Student: Which surface of the target, a DinB-like domain-containing protein, does this nanobody cover?

Target: MDPRLKRLQEEVASAIAAVPPERWHSGPPGKWCAAEILEHLYLTYTGTMKGLERMTAAGKPLAMSATWAQRGRFLVVLGLGWMPSGREAPAMALPRGLPPEKVLAEIGVKIREMDECIRRCEEKFGAKTKLLDHPILGPLTGTQWRKFHLVHGRHHAKQIRRRGELGER

Starting binder: QLQLVESGGGLVQPGGSLRLSCEASGFKVSEKLMYWYRQAPGKQRELVAFITSNGFTLYADSVKGRFTISRDNAKNTVYLQMNSLRPEDTAIYYCVTIKYENRKTKAYWGKGTPVTVSS

Backbone model:
């Protein structure tokens, strides 16, 4: 498995471990709780795989030209490793209330399956080929998708830990 | 009704071993997240280890390489094998599970089993 995605598995697991289960559904009004943040990550990984599967079924990459805004965000996120806070998630990645046990049991496997899916796309279309558009960053190669998920996962792992630290009564 | 009964605690010398058991009733350990937590005198409860329904395990850094969580589905029991025990491992050890209903998680705690590591 790619080292970036192995690191992602470890950091997500570590963040979950820092939050006692009774606090998983606690959090500031209007913000996701730890369980919802974890579900968002899970849906983000499964959503990436669905997009890559659609691309494979189409027989060609489903990527378009980047806008200037996407190019700027690409540099900040992938170049500097910094994830902007406060942006809305795509609808497909919004938490729906999945059972936390299902999410926790499966999320590590989903990260591995996503890595395998990217690898298959790289073998079929080439390692330098833009495979699929990211709604915020524009078109990404397989390596860039892996780096995005590490940066995005670290951002949300920090949020998960903060939910455990809020001193909810 | 969910019940968790811990056993196997006791007094042990540094470097010794203990095996804690958590017998569950009212649910199957094969279908639930199962945790071991501990609470030392004057300290907050801390995670020791957990095991998911599909067998994924995670350990606190302080116990990695020394403790092993496992389960026996036929006996509906979760275990914590504790090796190379240190005085810092002295605590009450709790078996914990969760129940998810109406978009909320509720934790269920056993009564605990005391472990003392002392000369």

Tutor: A mostly helical patch mixing small, hydrophobic and charged side chains. The structures and outcomes here are all computed, not measured. Numbering runs sequentially along each chain, without an antibody scheme.

Student: With L58F+E101S, does the binder become less sticky?

Tutor: No, it is predicted to be far stickier, and becomes the running best. In CDR2, Leu58 touches only target Ala13, whereas phenylalanine spreads across Ala13, Ser14 and Ala17, whose small side chains plausibly leave room for a ring. Binder position 101, in CDR3, makes no lasting contact either way. Neither mutation is tested alone, so neither gets sole credit.

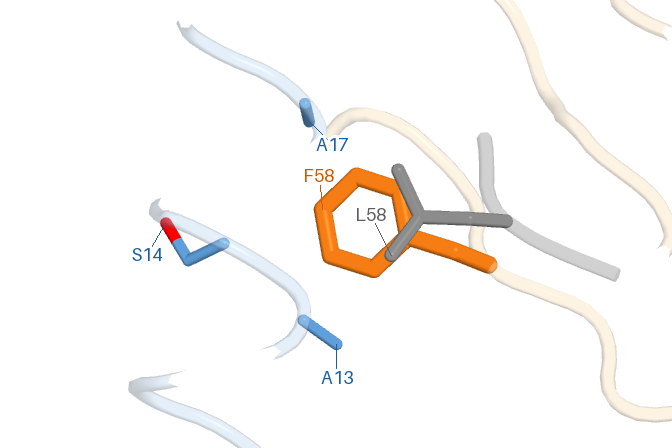
L58F beside target Ala13, Ser14 and Ala17, with the old side chain gray, the new orange and target residues blue. Throughout, dashed lines are the polar contacts of just the one model drawn; the text follows the consensus of the predictions, so the two can differ.

Student: Is the effect of F50V on affinity positive, negative or null?

Tutor: Negative, by prediction. Phe50 in CDR2 rests on target Ile16 and Ala17, while valine keeps only Ala17. Contacts gained elsewhere apparently cannot make up for the ring.

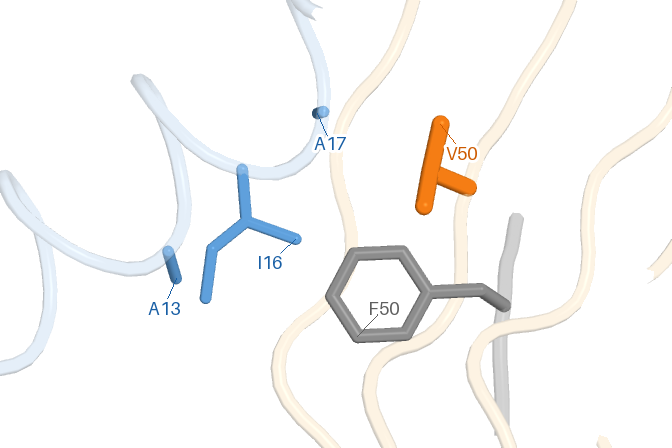
F50V near target Ala13, Ile16 and Ala17.

Student: Does the T105Q mutant bind more tightly or more loosely than the running best?

Tutor: Far more loosely, as modelled. Thr105 in CDR3 lies against target Trp24, and the mutant has no reliable placement. The longer glutamine may not fit there.

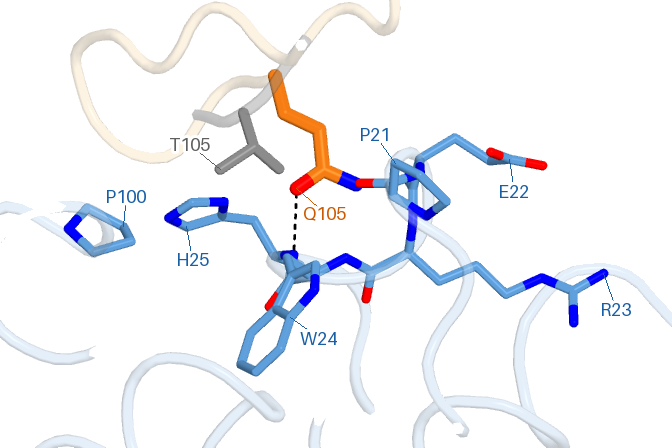
T105Q near target Pro21, Trp24 and His25.

Student: For Y35M+A107Y, which way does binding move?

Tutor: Sharply downward, in the prediction. Tyr35 in CDR1 touches target Pro21, and Ala107 in CDR3 touches Pro21 and Glu22. No convincing complex emerges afterward. Losing one ring, crowding in another, or both could be responsible.

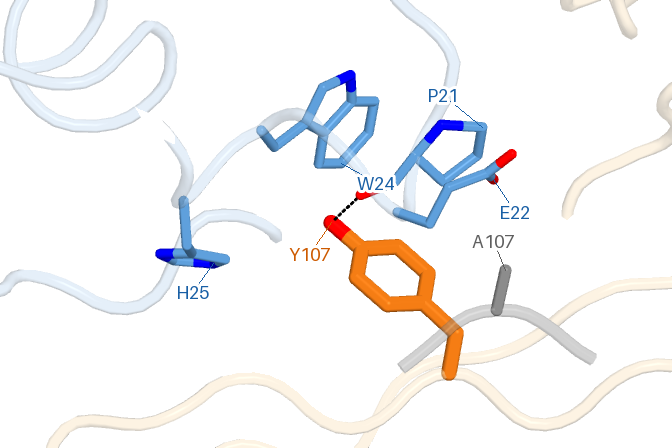
A107Y near target Pro21, Glu22, Trp24 and His25.

Student: If V96T is the only difference, does binding remain the same?

Tutor: Yes, it is expected to stay about the same. Valine and the similarly shaped threonine both meet target Pro21 from CDR3, so a hydroxyl seems tolerable. The running best keeps valine.

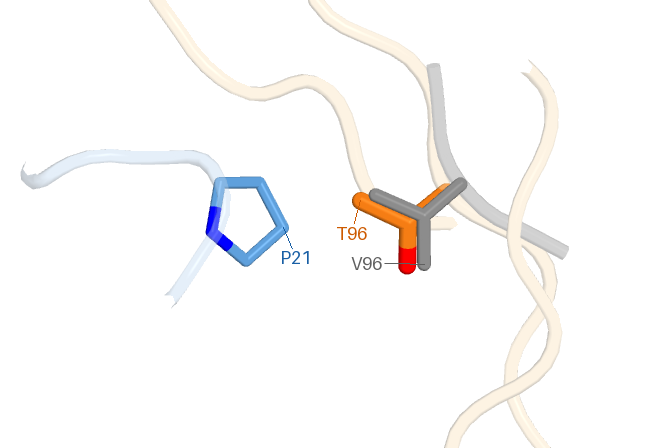
V96T beside target Pro21.

Student: Is Y100D likely to strengthen binding?

Tutor: Yes, predicted binding improves, and this mutant becomes the running best. Tyr100 in CDR3 leans on target His25, Pro99 and Pro100. Aspartate gives up Pro99 but adds a hydrogen bond to His25, a natural partner for a carboxylate. Binder Leu33 also gains contact with target Trp24 and Glu101, which may help, although some packing is lost elsewhere.

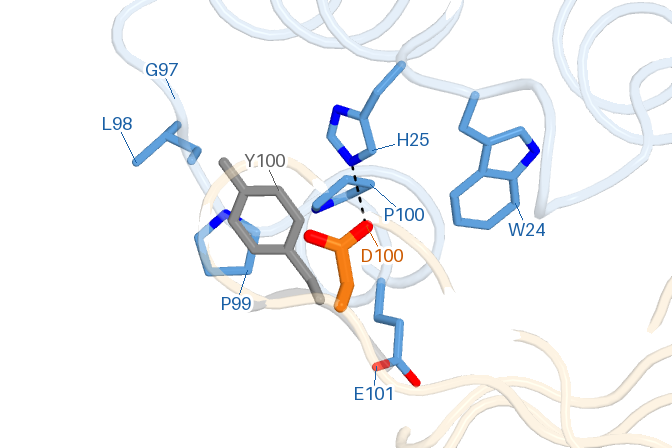
Y100D near target His25, Pro99 and Pro100.

Student: Does F58V+T105G make the binder less sticky?

Tutor: Yes, far less, as computed. Binder Phe58 covers target Ala13, Ser14 and Ala17, while Thr105 now touches target Pro21 and hydrogen-bonds to His25. Shrinking both probably removes that support, but the mutant cannot be placed reliably.

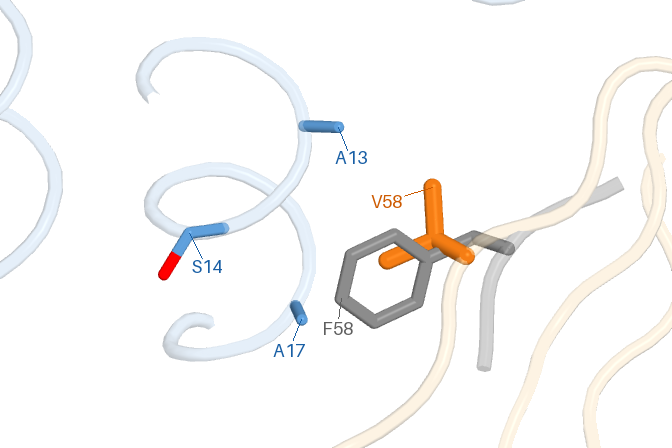
F58V beside target Ala13, Ser14 and Ala17.

Student: What is the effect of L33F on affinity?

Tutor: Strongly negative, by prediction. Leu33 in CDR1 nestles against target Trp24, Glu101 and Leu104, with a backbone hydrogen bond to Glu101. Phenylalanine yields no trustworthy arrangement, perhaps because its rigid ring is too bulky here.

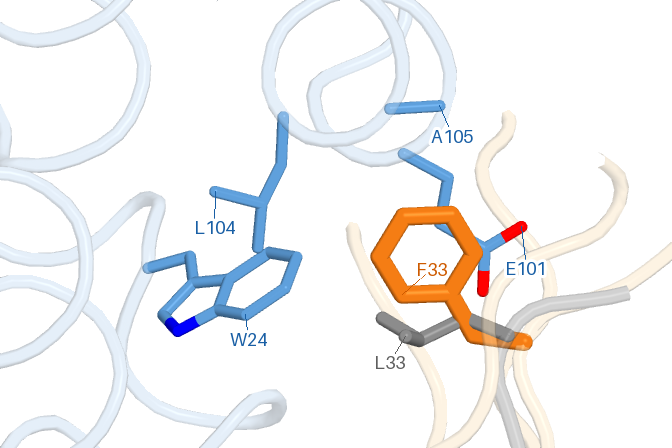
L33F near target Trp24, Glu101 and Leu104.

Student: Does I98T tighten or loosen binding?

Tutor: It is predicted to loosen it greatly. Ile98 in CDR3 spans target Pro21, Trp24 and Glu101, but the smaller, polar threonine reaches only Pro21. Binder Asp100 also loses its hydrogen bond to target His25 and sits near target Glu101, where like charges may repel despite a new backbone hydrogen bond.

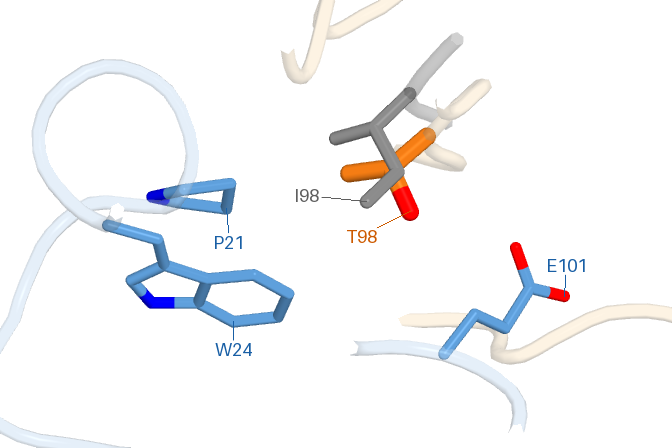
I98T beside target Pro21, Trp24 and Glu101.

Student: For K104I, what is the direction of any change?

Tutor: Essentially none is predicted, so lysine stays. Either side chain at this CDR3 position only grazes target His25, which may explain the indifference.

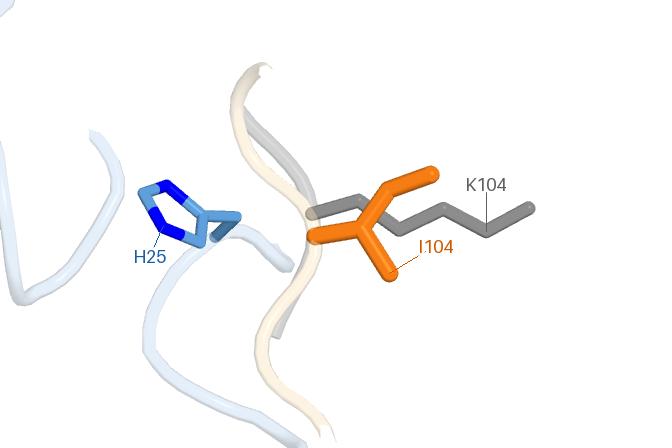
K104I near target His25.

Student: With only R103S+A107Y changed, does binding stay the same?

Tutor: No, computed binding drops steeply. In CDR3, Arg103 forms a salt bridge with target Glu36, and Ala107 touches target Glu22. The mutant finds no dependable placement, and either lost charge or added bulk could be the cause.

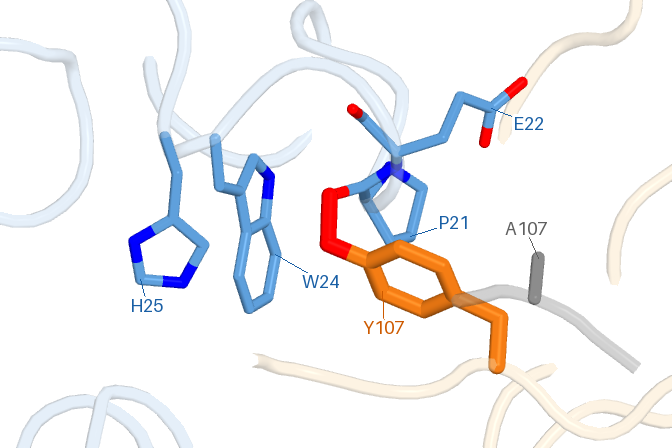
A107Y beside target Pro21, Glu22, Trp24 and His25.

Student: Is R103H likely to strengthen binding?

Tutor: No, it is expected to weaken it greatly. The salt bridge to target Glu36 disappears, and histidine merely brushes target His25 and Gly97. Shorter and mostly uncharged, it seems a poor substitute for arginine.

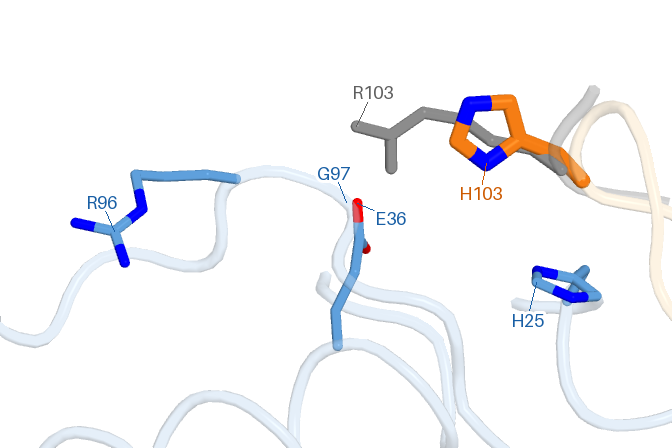
R103H near target His25, Glu36 and Gly97.

Student: Is the R103G mutant less sticky?

Tutor: Yes, much less, as modelled. Glycine trades the salt bridge for a backbone hydrogen bond to target His25, and packing shifts elsewhere. This again suggests that the charge pair with target Glu36 matters.

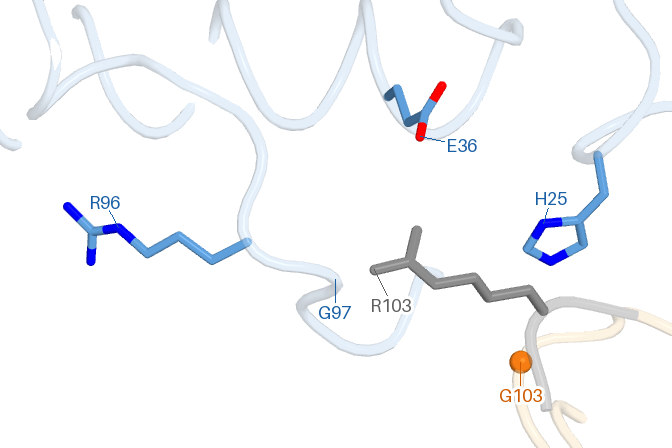
R103G near target His25, Glu36 and Gly97.

Student: Is the effect of F58I+K104P positive, negative or null?

Tutor: Strongly negative in the prediction, with no credible complex. Isoleucine removes the ring lying over target Ala13, Ser14 and Ala17. Binder Lys104 hardly meets target His25, but proline could distort CDR3, so the causes cannot be separated.

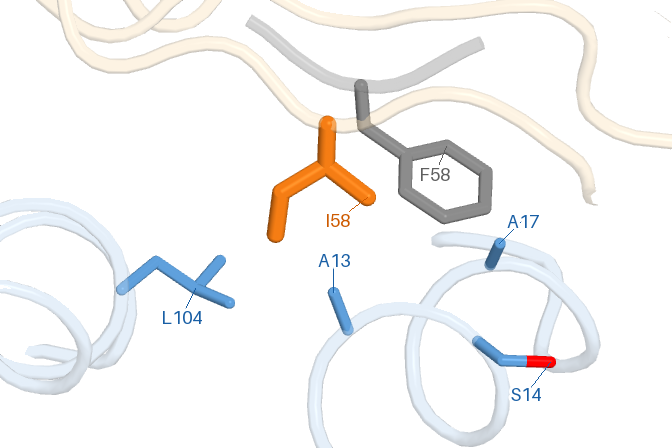
F58I near target Ala13, Ser14, Ala17 and Leu104.

Student: Does the I98N mutant bind more tightly or more loosely?

Tutor: Far more loosely, by prediction. Like threonine, asparagine keeps target Pro21 but loses Trp24 and Glu101, and binder Asp100 again leaves target His25 and sits near Glu101. Both results suggest that binder position 98 needs hydrophobic bulk.

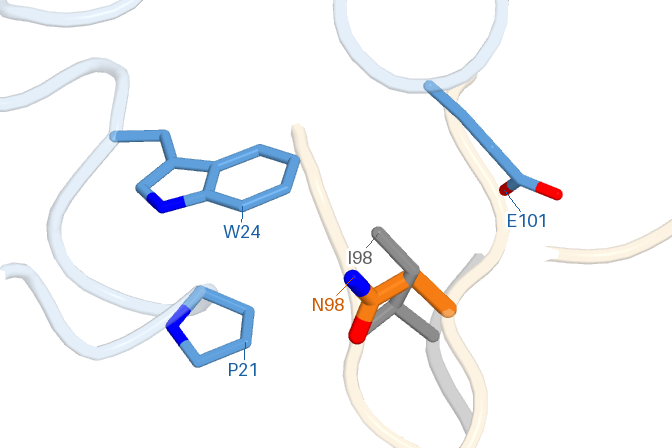
I98N beside target Pro21, Trp24 and Glu101.

Student: Which way does binding go with K32R+R103G?

Tutor: Steeply downward, as computed, with no reliable arrangement. Beforehand, Lys32 in CDR1 forms a salt bridge with target Glu101, as Arg103 does with target Glu36. R103G alone is already very damaging, so the effect of the charge-preserving K32R is unknown.

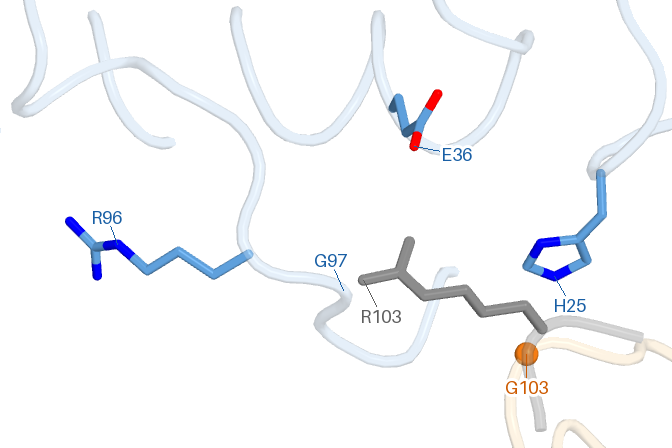
R103G near target His25, Glu36, Arg96 and Gly97.

Student: If K28T is the only difference, does binding remain the same?

Tutor: Yes, predicted binding is about the same, and lysine stays. Neither residue at this CDR1 position keeps steady contact with the target.

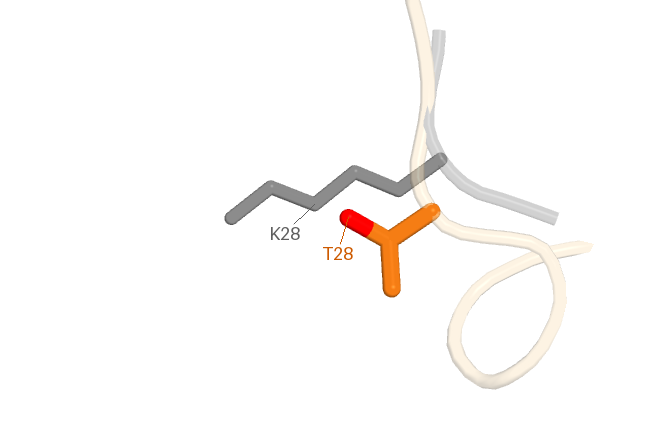
K28T, with no target residue close enough to draw.

Student: Which design is best overall?

Tutor: The one carrying L58F+Y100D+E101S. It is predicted to bind far better than the start, with a confidently modelled interface.

Final binder: QLQLVESGGGLVQPGGSLRLSCEASGFKVSEKLMYWYRQAPGKQRELVAFITSNGFTFYADSVKGRFTISRDNAKNTVYLQMNSLRPEDTAIYYCVTIKDSNRKTKAYWGKGTPVTVSS

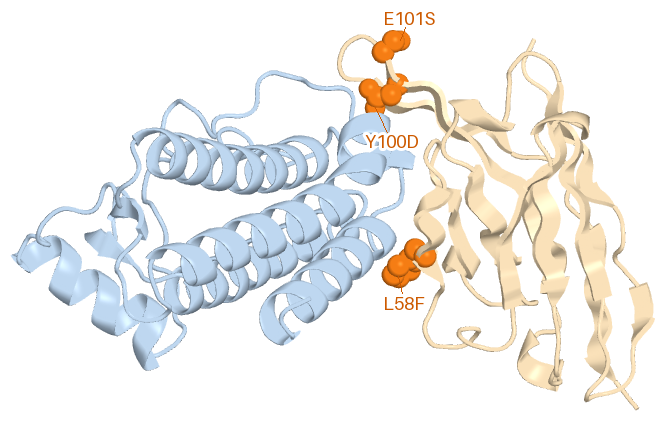
The final complex, target pale blue and binder pale orange, with side chains that differ from the start as orange spheres.

Student: What does this target want from a binder?

Tutor: The predictions favor aromatic rings at binder positions 50 and 58, over the target's small helical residues from Ala13 to Ala17, and aliphatic Leu33 and Ile98 against target Trp24. Among polar contacts, they favor binder Asp100 and Thr105 hydrogen-bonding to target His25, and a long, positive Arg103 reaching target Glu36.

They disfavor shrinking binder Phe50, enlarging Leu33 or Thr105, making Ile98 polar, or removing the charge of Arg103. Smaller residues at binder position 58 and tyrosine at 107 also look risky, though they appear only in paired mutations. Binder positions 28, 96 and 104 tolerate the substitutions tried, without predicted gain.